Student: The site on this DUF1127 domain-containing protein from Caulobacteraceae mixes greasy side chains with charged ones. How can an antibody Fv cover the first kind without stranding the second away from water?

The target sequence is: MAGWVIAVLLERPGARAPARRYFAVGRAERAEAEWTAVDMAIGLGEQVCASPVGGQEPVEAMAELSAARMKTLGLAPGERRDLGELRPRRWLSR

The starting heavy and light chains are: VH: EVQLVESGAEVKKPGSSVKVSCMASGGTFSNYVISWVRQAPGQGLEWMGGIIHIYGLPNYAQKFQGRVTITADASTSTVYMELSSLRSEDTAVYYCARRNLFKGSNTHYRAMDVWGQGTTVTVSS VL: QSALTQPASLSGSPGQSITISCSGSSSNVDDFDYVSWYQQHPGKAPKLIIYDVSKRPSGVSDRLSGSKSGTTASLTISGLQAEDEADYYCSSKDNSGKWVFGGGTKLTVL

In silico complex, binder last:
Amino acid sequence: MAGWVIAVLLERPGARAPARRYFAVGRAERAEAEWTAVDMAIGLGEQVCASPVGGQEPVEAMAELSAARMKTLGLAPGERRDLGELRPRRWLSR
Amino acid sequence: EVQLVESGAEVKKPGSSVKVSCMASGGTFSNYVISWVRQAPGQGLEWMGGIIHIYGLPNYAQKFQGRVTITADASTSTVYMELSSLRSEDTAVYYCARRNLFKGSNTHYRAMDVWGQGTTVTVSS
Amino acid sequence: QSALTQPASLSGSPGQSITISCSGSSSNVDDFDYVSWYQQHPGKAPKLIIYDVSKRPSGVSDRLSGSKSGTTASLTISGLQAEDEADYYCSSKDNSGKWVFGGGTKLTVL
């Protein structure tokens, strides 16, 4: 096991609903991937939601990435990648 | 503005556990990490782990995996560190420290900008 | 055993400048853009003096400055004063994504 895809729920003042942003993290430990994703969201100037909205958690591990999947997707060990706000189908498939 | 107040000194026997508390006051509750850093007598600083307390997301140093548990009580703004299977080399001052997750004019979100006073834990027979 | 290496001790005379190094490598430290520095006087908790390599928190003297070159961060203290006598620690993340401190530098002002 070599990485994770983490979703972070972002506040959008003035919008009807929060946005969901996805990050790929080339760290095998889930806790480190979650912390990294939060740090990345804050570094972008975003505000992470304090509580669940519409059944979505503020921080959620979406998929575990094997070393083989990381190689196929082009994610280096230790790399951090912002996948944007569109559902990253390629990263979430097995 | 934010202050961290730790629980009092502890004297423990080898093989027992200790639970140290760290209570935060001031600032926005949802916007920081509480880390635990220890310092044995005459030694340097050693990061043990931390928690993003509002989300319940702990992270531990590998050396302490399986012996340390960090938890939070949002209703009291208090974070706890419990260290089990104590040994004499666990004798140290245990600090809690805040890492700010809020990005603003004072960009401390990658650094520990507020520290507790330290809790001395002595492990002896 | 720390991923960050500091000299164990340094000394300087009042009025001089001194530089404390903090060295790692890309193979054992995750990101050198986020190195922080802490000052600790005897019996006191550590105090943040530099974050993000070179930035000072409010209330920290401009005699303290930080920089990096490659995988070595540096803390420079100019115009040394007696109160600068303390232990100094650098900190960042290691390659397993855990926070680490350097071994510390005891600065003596003679």
């Amino acid at each position: 096991m070599a990485g994770w895809v983490i979703a972070v729920l972002l506040e959008r003042p003035g919008a009807r609903a929060p946005a969901r942003r996805y990050f790929a993290v080339g760290r095998a430990e889930r806790a480190e991937a979650e912390w990294t994703a939060v740090d990345m969201a804050i570094g972008l100037g975003e505000q992470v939601c304090a509580s669940p909205v519409g059944g979505q958690e503020p921080v959620e591990a979406m998929a575990e990435l094997s070393a083989a999947r990381m190689k196929t997707l082009g994610l280096a060990p230790g790399e951090r990648r912002d996948l944007g706000e569109l559902r990253p189908r390629r990263w979430l498939s097995r | 503005e934010v202050q961290l107040v730790e629980s009092g000194a502890e004297v423990k026997k080898p093989g027992s556990s200790v639970k140290v508390s760290c209570m935060a006051s001031g600032g926005t509750f949802s916007n920081y990490v509480i880390s635990w850093v220890r310092q044995a007598p005459g030694q340097g600083l050693e990061w043990m782990g931390g928690i993003i307390h509002i989300y319940g997301l702990p992270n531990y140093a590998q050396k302490f995996q399986g012996r340390v548990t960090i938890t939070a009580d949002a209703s009291t703004s208090t974070v706890y560190m419990e260290l089990s299977s104590l040994r004499s080399e666990d004798t140290a001052v245990y600090y809690c420290a805040r890492r700010n997750l809020f990005k603003g004019s004072n960009t401390h979100y990658r650094a520990m900008d507020v520290w507790g006073q330290g809790t001395t834990v002595t492990v002896s027979s | 055993q720390s991923a960050l290496t500091q000299p164990a001790s340094l000394s300087g005379s009042p009025g001089q400048s001194i530089t404390i190094s903090c060295s790692g490598s890309s193979s054992n430290v995750d990101d050198f853009d986020y190195v922080s520095w802490y000052q600790q006087h005897p019996g006191k908790a550590p105090k943040l003096i530099i974050y993000d390599v070179s930035k000072r928190p409010s209330g920290v003297s401009d005699r303290l400055s930080g920089s990096k070159s490659g995988t070595t961060a540096s803390l420079t203290i100019s115009g040394l004063q007696a109160e600068d006598e303390a232990d100094y620690y650098c900190s960042s993340k290691d390659n397993s994504g855990k926070w680490v401190f350097g071994g510390g530098t005891k600065l003596t002002v003679l």

Tutor: It needs both close nonpolar fit and polar partners. The target presents a helix bearing Trp35, Val38, Asp39 and Ile42, with Val48, Ala50 and Val59 nearby. All structures and binding outcomes here are computed, not measured. Numbering runs sequentially along each chain; residues marked heavy or light are the antibody's, and the rest are the target's.

Student: Suppose heavy L57I, light K93N and light G97S were introduced. What would happen to binding?

Tutor: It would likely improve greatly. In CDR-H2, heavy Ile57 keeps leucine's contacts with Glu34 and Val59, and trades a backbone hydrogen bond to Trp35 for packing against it and Ala31. In CDR-L3, light Asn93 gives up a salt bridge to Asp39, but light Ser97, replacing a scarcely engaged glycine, meets Thr36 and hydrogen-bonds to Arg80 and, through backbone, Trp35. The credit cannot be divided, and this mutant becomes the parent sequence.

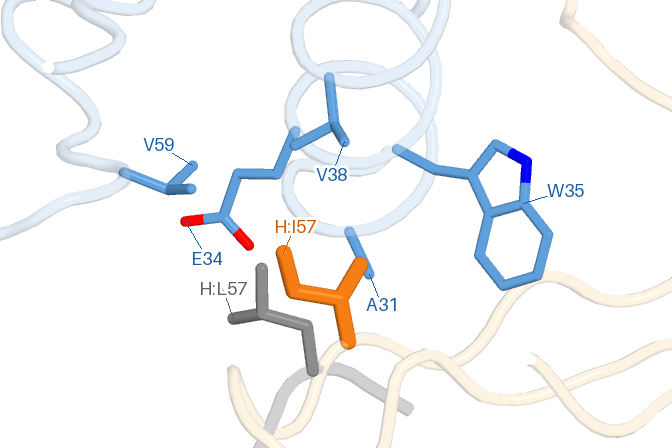
Heavy L57I near Glu34, Trp35 and Val59, with the old side chain gray, the new one orange and target residues blue. Throughout, dashed lines are the polar contacts of just the one model drawn; the text goes by what most predictions agree on, which may be fewer bonds.

Student: Is the mutant with heavy N59F, heavy F102L and light S97I predicted to strengthen or weaken binding?

Tutor: To weaken it sharply, so the parent stays. No reliable pose emerges. In the parent, heavy Asn59 rests against Trp35, and heavy Phe102 in CDR-H3 covers Gln47, Val48 and Ala50. Isoleucine also lacks light Ser97's hydroxyl, so there are several suspects.

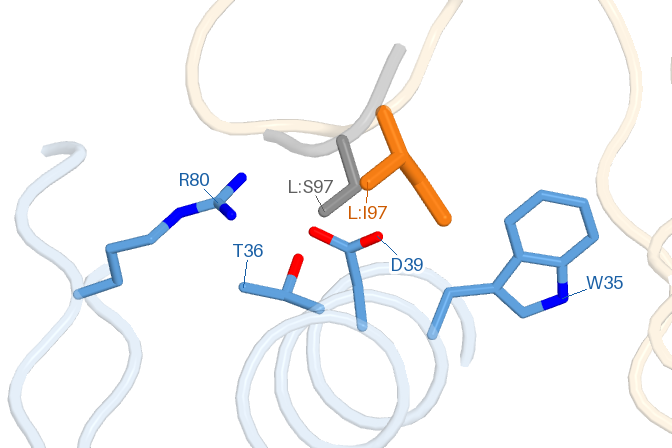
Light S97I beside Trp35, Thr36, Asp39 and Arg80.

Student: Do heavy I52V, N59K and F102S weaken or strengthen the association?

Tutor: They greatly weaken the predicted association, leaving the pose uncertain. Valine shortens heavy Ile52, which touches Trp35 and Val38, serine removes heavy Phe102's ring, and lysine brings charge beside Trp35. Lost nonpolar cover is a plausible cause.

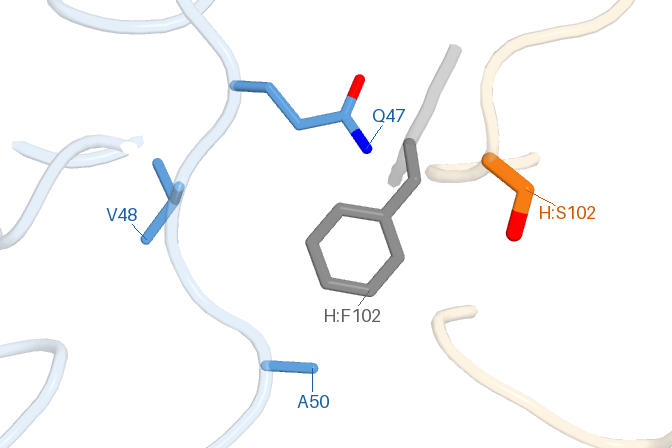
Heavy F102S near Gln47, Val48 and Ala50, with the mutant laid onto the parent's pose.

Student: What would happen with heavy N59D and F102Y?

Tutor: Binding would probably fall steeply, again without a trustworthy structure. Both mutations nearly preserve shape, but one puts a negative charge by Trp35 and the other a hydroxyl by a largely nonpolar patch. Either could be costly to bury.

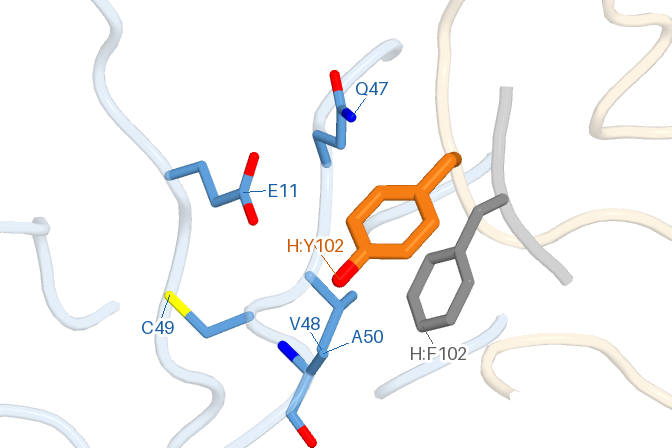
Heavy F102Y beside Gln47, Val48 and Ala50.

Student: Are heavy G50S, I54V and N59I predicted to help or hurt?

Tutor: To hurt badly, and the binding mode is unresolved. Heavy Gly50 grazes Trp35, so serine may crowd it, while valine may withdraw heavy Ile54's contact with Ala50. Heavy Asn59 is replaced again, though never alone.

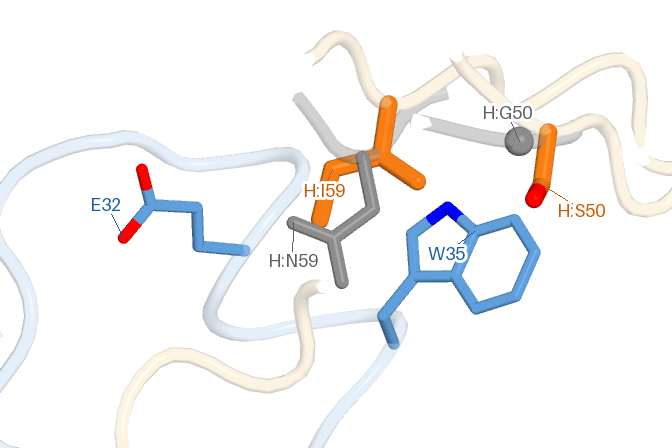
Heavy N59I and G50S near Glu32 and Trp35.

Student: Do heavy P58L and light S97R loosen or tighten the association?

Tutor: They loosen it considerably in the prediction. Heavy Leu58 only skims Ala31, where proline sat closely. Light Arg97 finds no lasting contact and forfeits serine's hydrogen bonds, perhaps being too long, or poorly suited to a spot near Arg80.

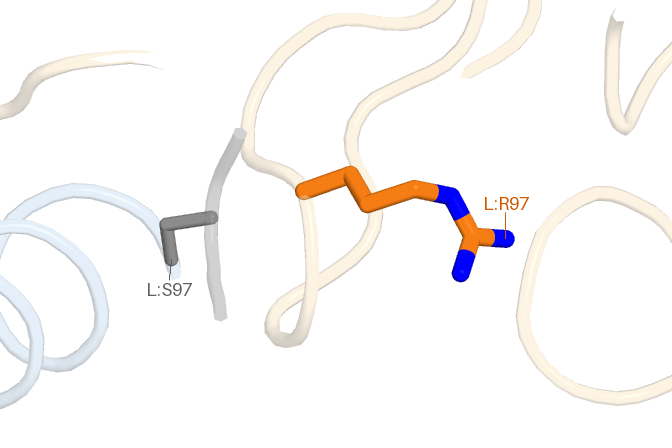
Light S97R, with the parent laid onto the new pose and no target residue close enough to draw.

Student: Suppose we introduce heavy Y55L and light S97G?

Tutor: Binding would likely be much weaker. Heavy Tyr55 spans Val38, Val48, Ala50, Pro58 and Val59 and hydrogen-bonds to the Cys49 backbone; leucine retains only Ala50 and Pro58. Light Gly97 loses serine's bonds too. New contacts elsewhere apparently cannot compensate.

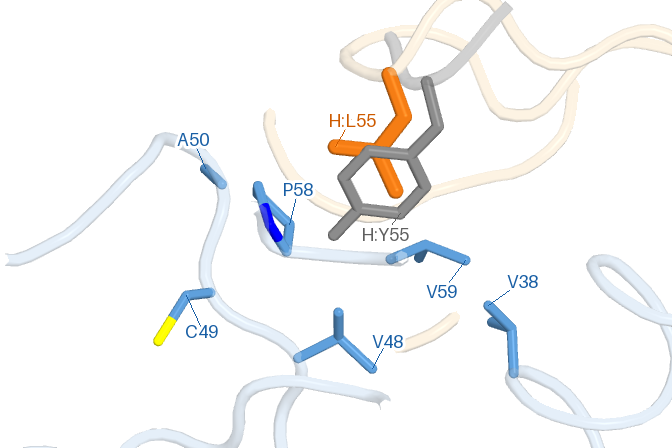
Heavy Y55L among Val38, Val48, Cys49, Ala50, Pro58 and Val59.

Student: What is predicted for heavy I57N, heavy N59I and light S97K?

Tutor: A large loss, with no dependable pose. All three parent residues touch Trp35. Asparagine makes a nonpolar contact polar, isoleucine does the reverse, and lysine brings bulk and charge to serine's place, so the tryptophan's surroundings may no longer fit.

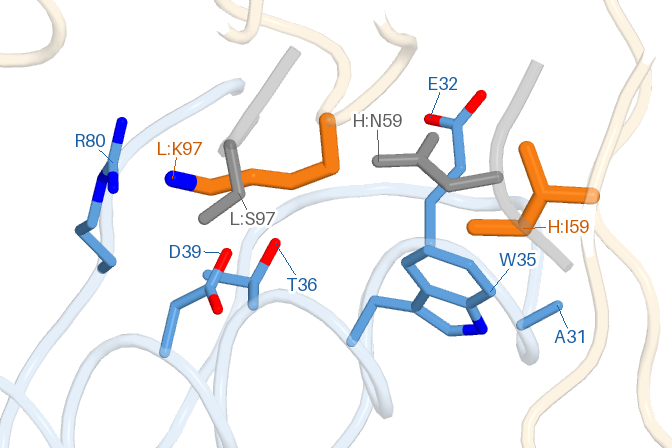
Light S97K and heavy N59I around Trp35, Thr36 and Arg80.

Student: Do heavy Y55F, heavy F102Y and light S97H weaken or strengthen the association?

Tutor: They weaken it markedly, as modelled. Without the hydroxyl, heavy Phe55 loses the Cys49 bond, along with Val38 and Ala50. Heavy Tyr102 keeps only Gln47. Light His97 bonds to Thr36 instead of Trp35 and Arg80. The two aromatics appear not to be interchangeable at either heavy position.

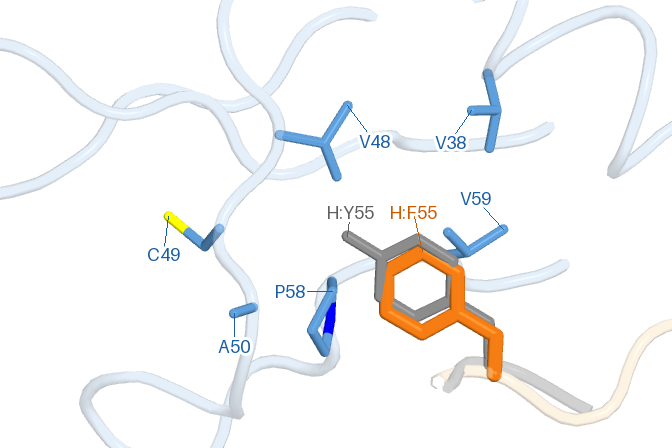
Heavy Y55F beside Val38, Cys49, Ala50 and Val59.

Student: What would heavy I51T and I57S do?

Tutor: Probably weaken binding substantially. Heavy residue 51 only brushes Trp35 either way. Heavy Ser57 hydrogen-bonds to Arg30, Glu34 and Trp35 but abandons Val59, and heavy Tyr55 loses its Cys49 bond. New polar bonds seem a poor exchange for isoleucine's nonpolar fit.

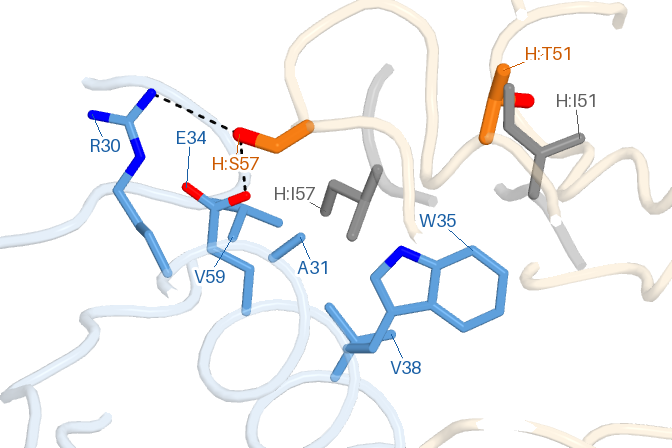
Heavy I57S and I51T near Arg30, Glu34, Trp35 and Val59.

Student: Are heavy V33I and P58K predicted to strengthen or weaken binding?

Tutor: To strengthen it, giving a new parent sequence. Heavy Ile33 in CDR-H1 keeps valine's Trp35 contact, and its extra carbon may improve the fit. Heavy Lys58 loosens from Ala31, as leucine did, so that contact looks dispensable. Heavy Lys103 and Arg110 gain backbone hydrogen bonds with Gln47 and Ile42 respectively, while light Ser97 loses Arg80.

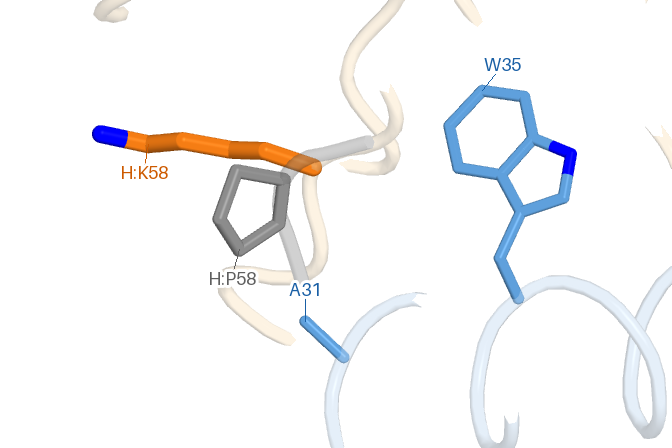
Heavy P58K near Ala31 and Trp35.

Student: Do heavy R99H and light F32L weaken or strengthen the association?

Tutor: They are expected to weaken it, though less drastically than the earlier setbacks. Histidine, shorter and mostly neutral, drops heavy Arg99's salt bridge to Asp39, and leucine loses light Phe32's contact with Arg80. Heavy Arg110 pairs with Asp39 instead, possibly softening the loss. The parent stands.

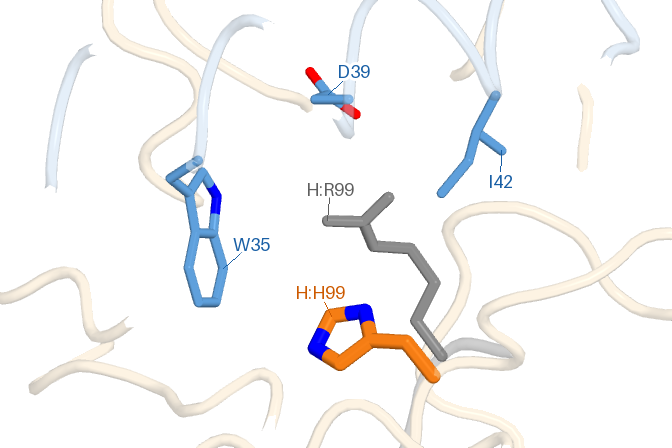
Heavy R99H near Trp35, Asp39 and Ile42.

Student: Suppose heavy I33E, light F32Y and light S97D were introduced?

Tutor: Binding would likely drop a long way, with no convincing pose. Carboxylates replace heavy Ile33 by Trp35 and light Ser97 by Asp39, risking buried charge and repulsion. The effect of light Tyr32, whose predecessor touches Arg80, cannot be separated.

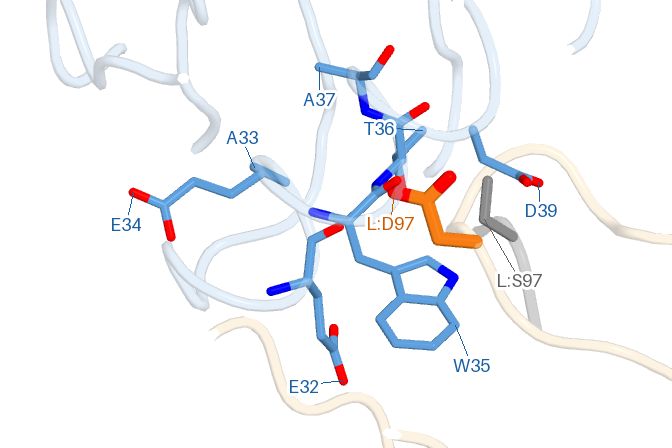
Light S97D near Trp35, Thr36 and Asp39, with the mutant laid onto the parent's pose.

Student: Is the heavy N100S, R110H and M112L mutant predicted to bind more or less strongly?

Tutor: More strongly, and it becomes the parent sequence. Heavy Arg110 touched Gly43 and bonded to the Ile42 backbone; the more compact histidine lies against Ile42 and bonds to the Asp39 backbone. Light Ser97 regains Arg80. Heavy residue 100 remains marginal and heavy 112 out of contact, so any contribution from them is probably indirect.

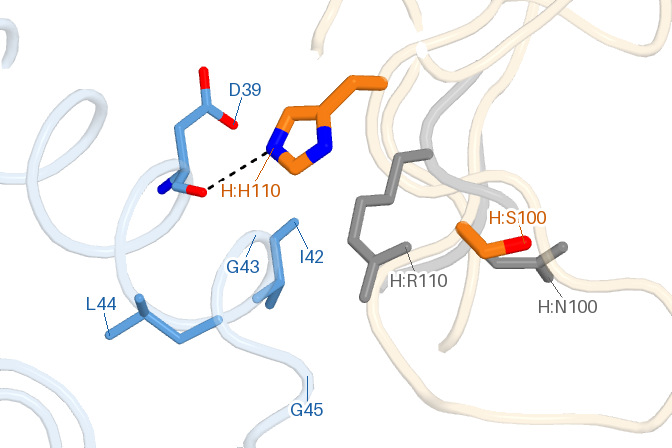
Heavy R110H and N100S near Asp39, Ile42 and Gly43.

Student: Do heavy K58E, heavy L101M and light N95L weaken or strengthen the association?

Tutor: They weaken it greatly, by prediction. Heavy residue 101 shifts from Val48 to Ile42. Light residue 95 exchanges Gly78 for a backbone bond with Arg80, and light Ser97 loses its Trp35 bond. Heavy Glu58 remains peripheral, but its charge may suit this acidic helix poorly. The contacts alone hardly explain so large a drop.

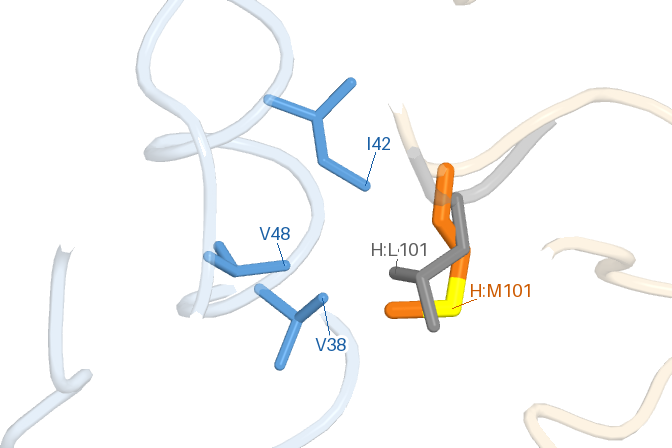
Heavy L101M near Val38, Ile42 and Val48.

Student: What would happen with heavy S100D, heavy Y109D and light Y34F?

Tutor: Binding would probably be far weaker, so the parent is retained. Aspartate gives up most of heavy Tyr109's cover of Ile42, heavy Asp100 makes no stable contact, and both add negative charge facing a helix that carries Asp39. Light residue 34 is marginal either way.

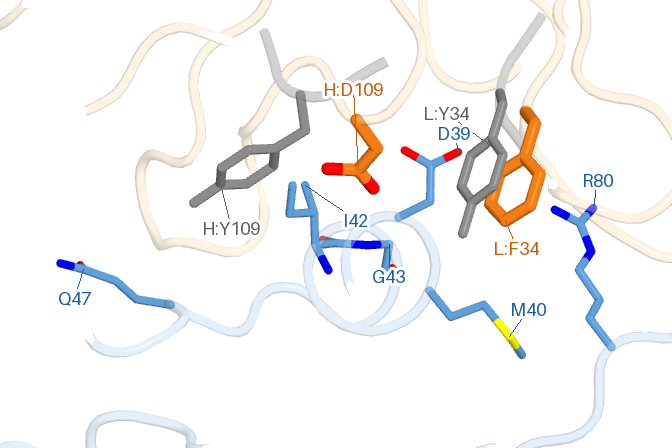
Heavy Y109D and light Y34F near Asp39, Ile42, Gly43 and Arg80.

Student: Which design comes out best overall?

Tutor: The one carrying heavy V33I, L57I, P58K, N100S, R110H and M112L with light K93N and G97S. It has a confidently modelled interface and is predicted to bind far better than the start.

Its sequence is: VH: EVQLVESGAEVKKPGSSVKVSCMASGGTFSNYIISWVRQAPGQGLEWMGGIIHIYGIKNYAQKFQGRVTITADASTSTVYMELSSLRSEDTAVYYCARRSLFKGSNTHYHALDVWGQGTTVTVSS VL: QSALTQPASLSGSPGQSITISCSGSSSNVDDFDYVSWYQQHPGKAPKLIIYDVSKRPSGVSDRLSGSKSGTTASLTISGLQAEDEADYYCSSNDNSSKWVFGGGTKLTVL

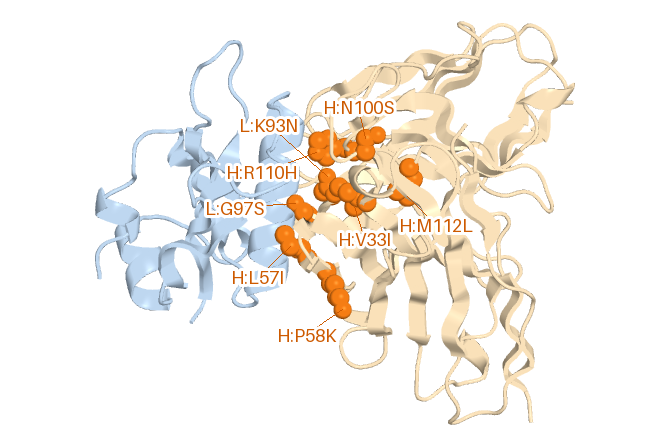
The final complex, with the target pale blue, the binder pale orange and side chains differing from the start as orange spheres.

Student: So what does this target want from a binder?

Tutor: The predictions favor isoleucines at heavy 33, 52 and 57 around Trp35, with heavy Asn59 retained. They favor heavy Tyr55, whose ring covers nonpolar residues while it bonds to the Cys49 backbone, heavy Phe102 over Val48 and Ala50, and heavy Tyr109 and His110 against Ile42. The favored polar partners are heavy Arg99 for Asp39 and small, hydrogen-bonding light Ser97 for Trp35 and Arg80.

They disfavor new acidic residues facing the helix, shrinking the nonpolar contacts, and replacing heavy Asn59 or light Ser97. Since the mutations always come in groups, each preference remains an inference.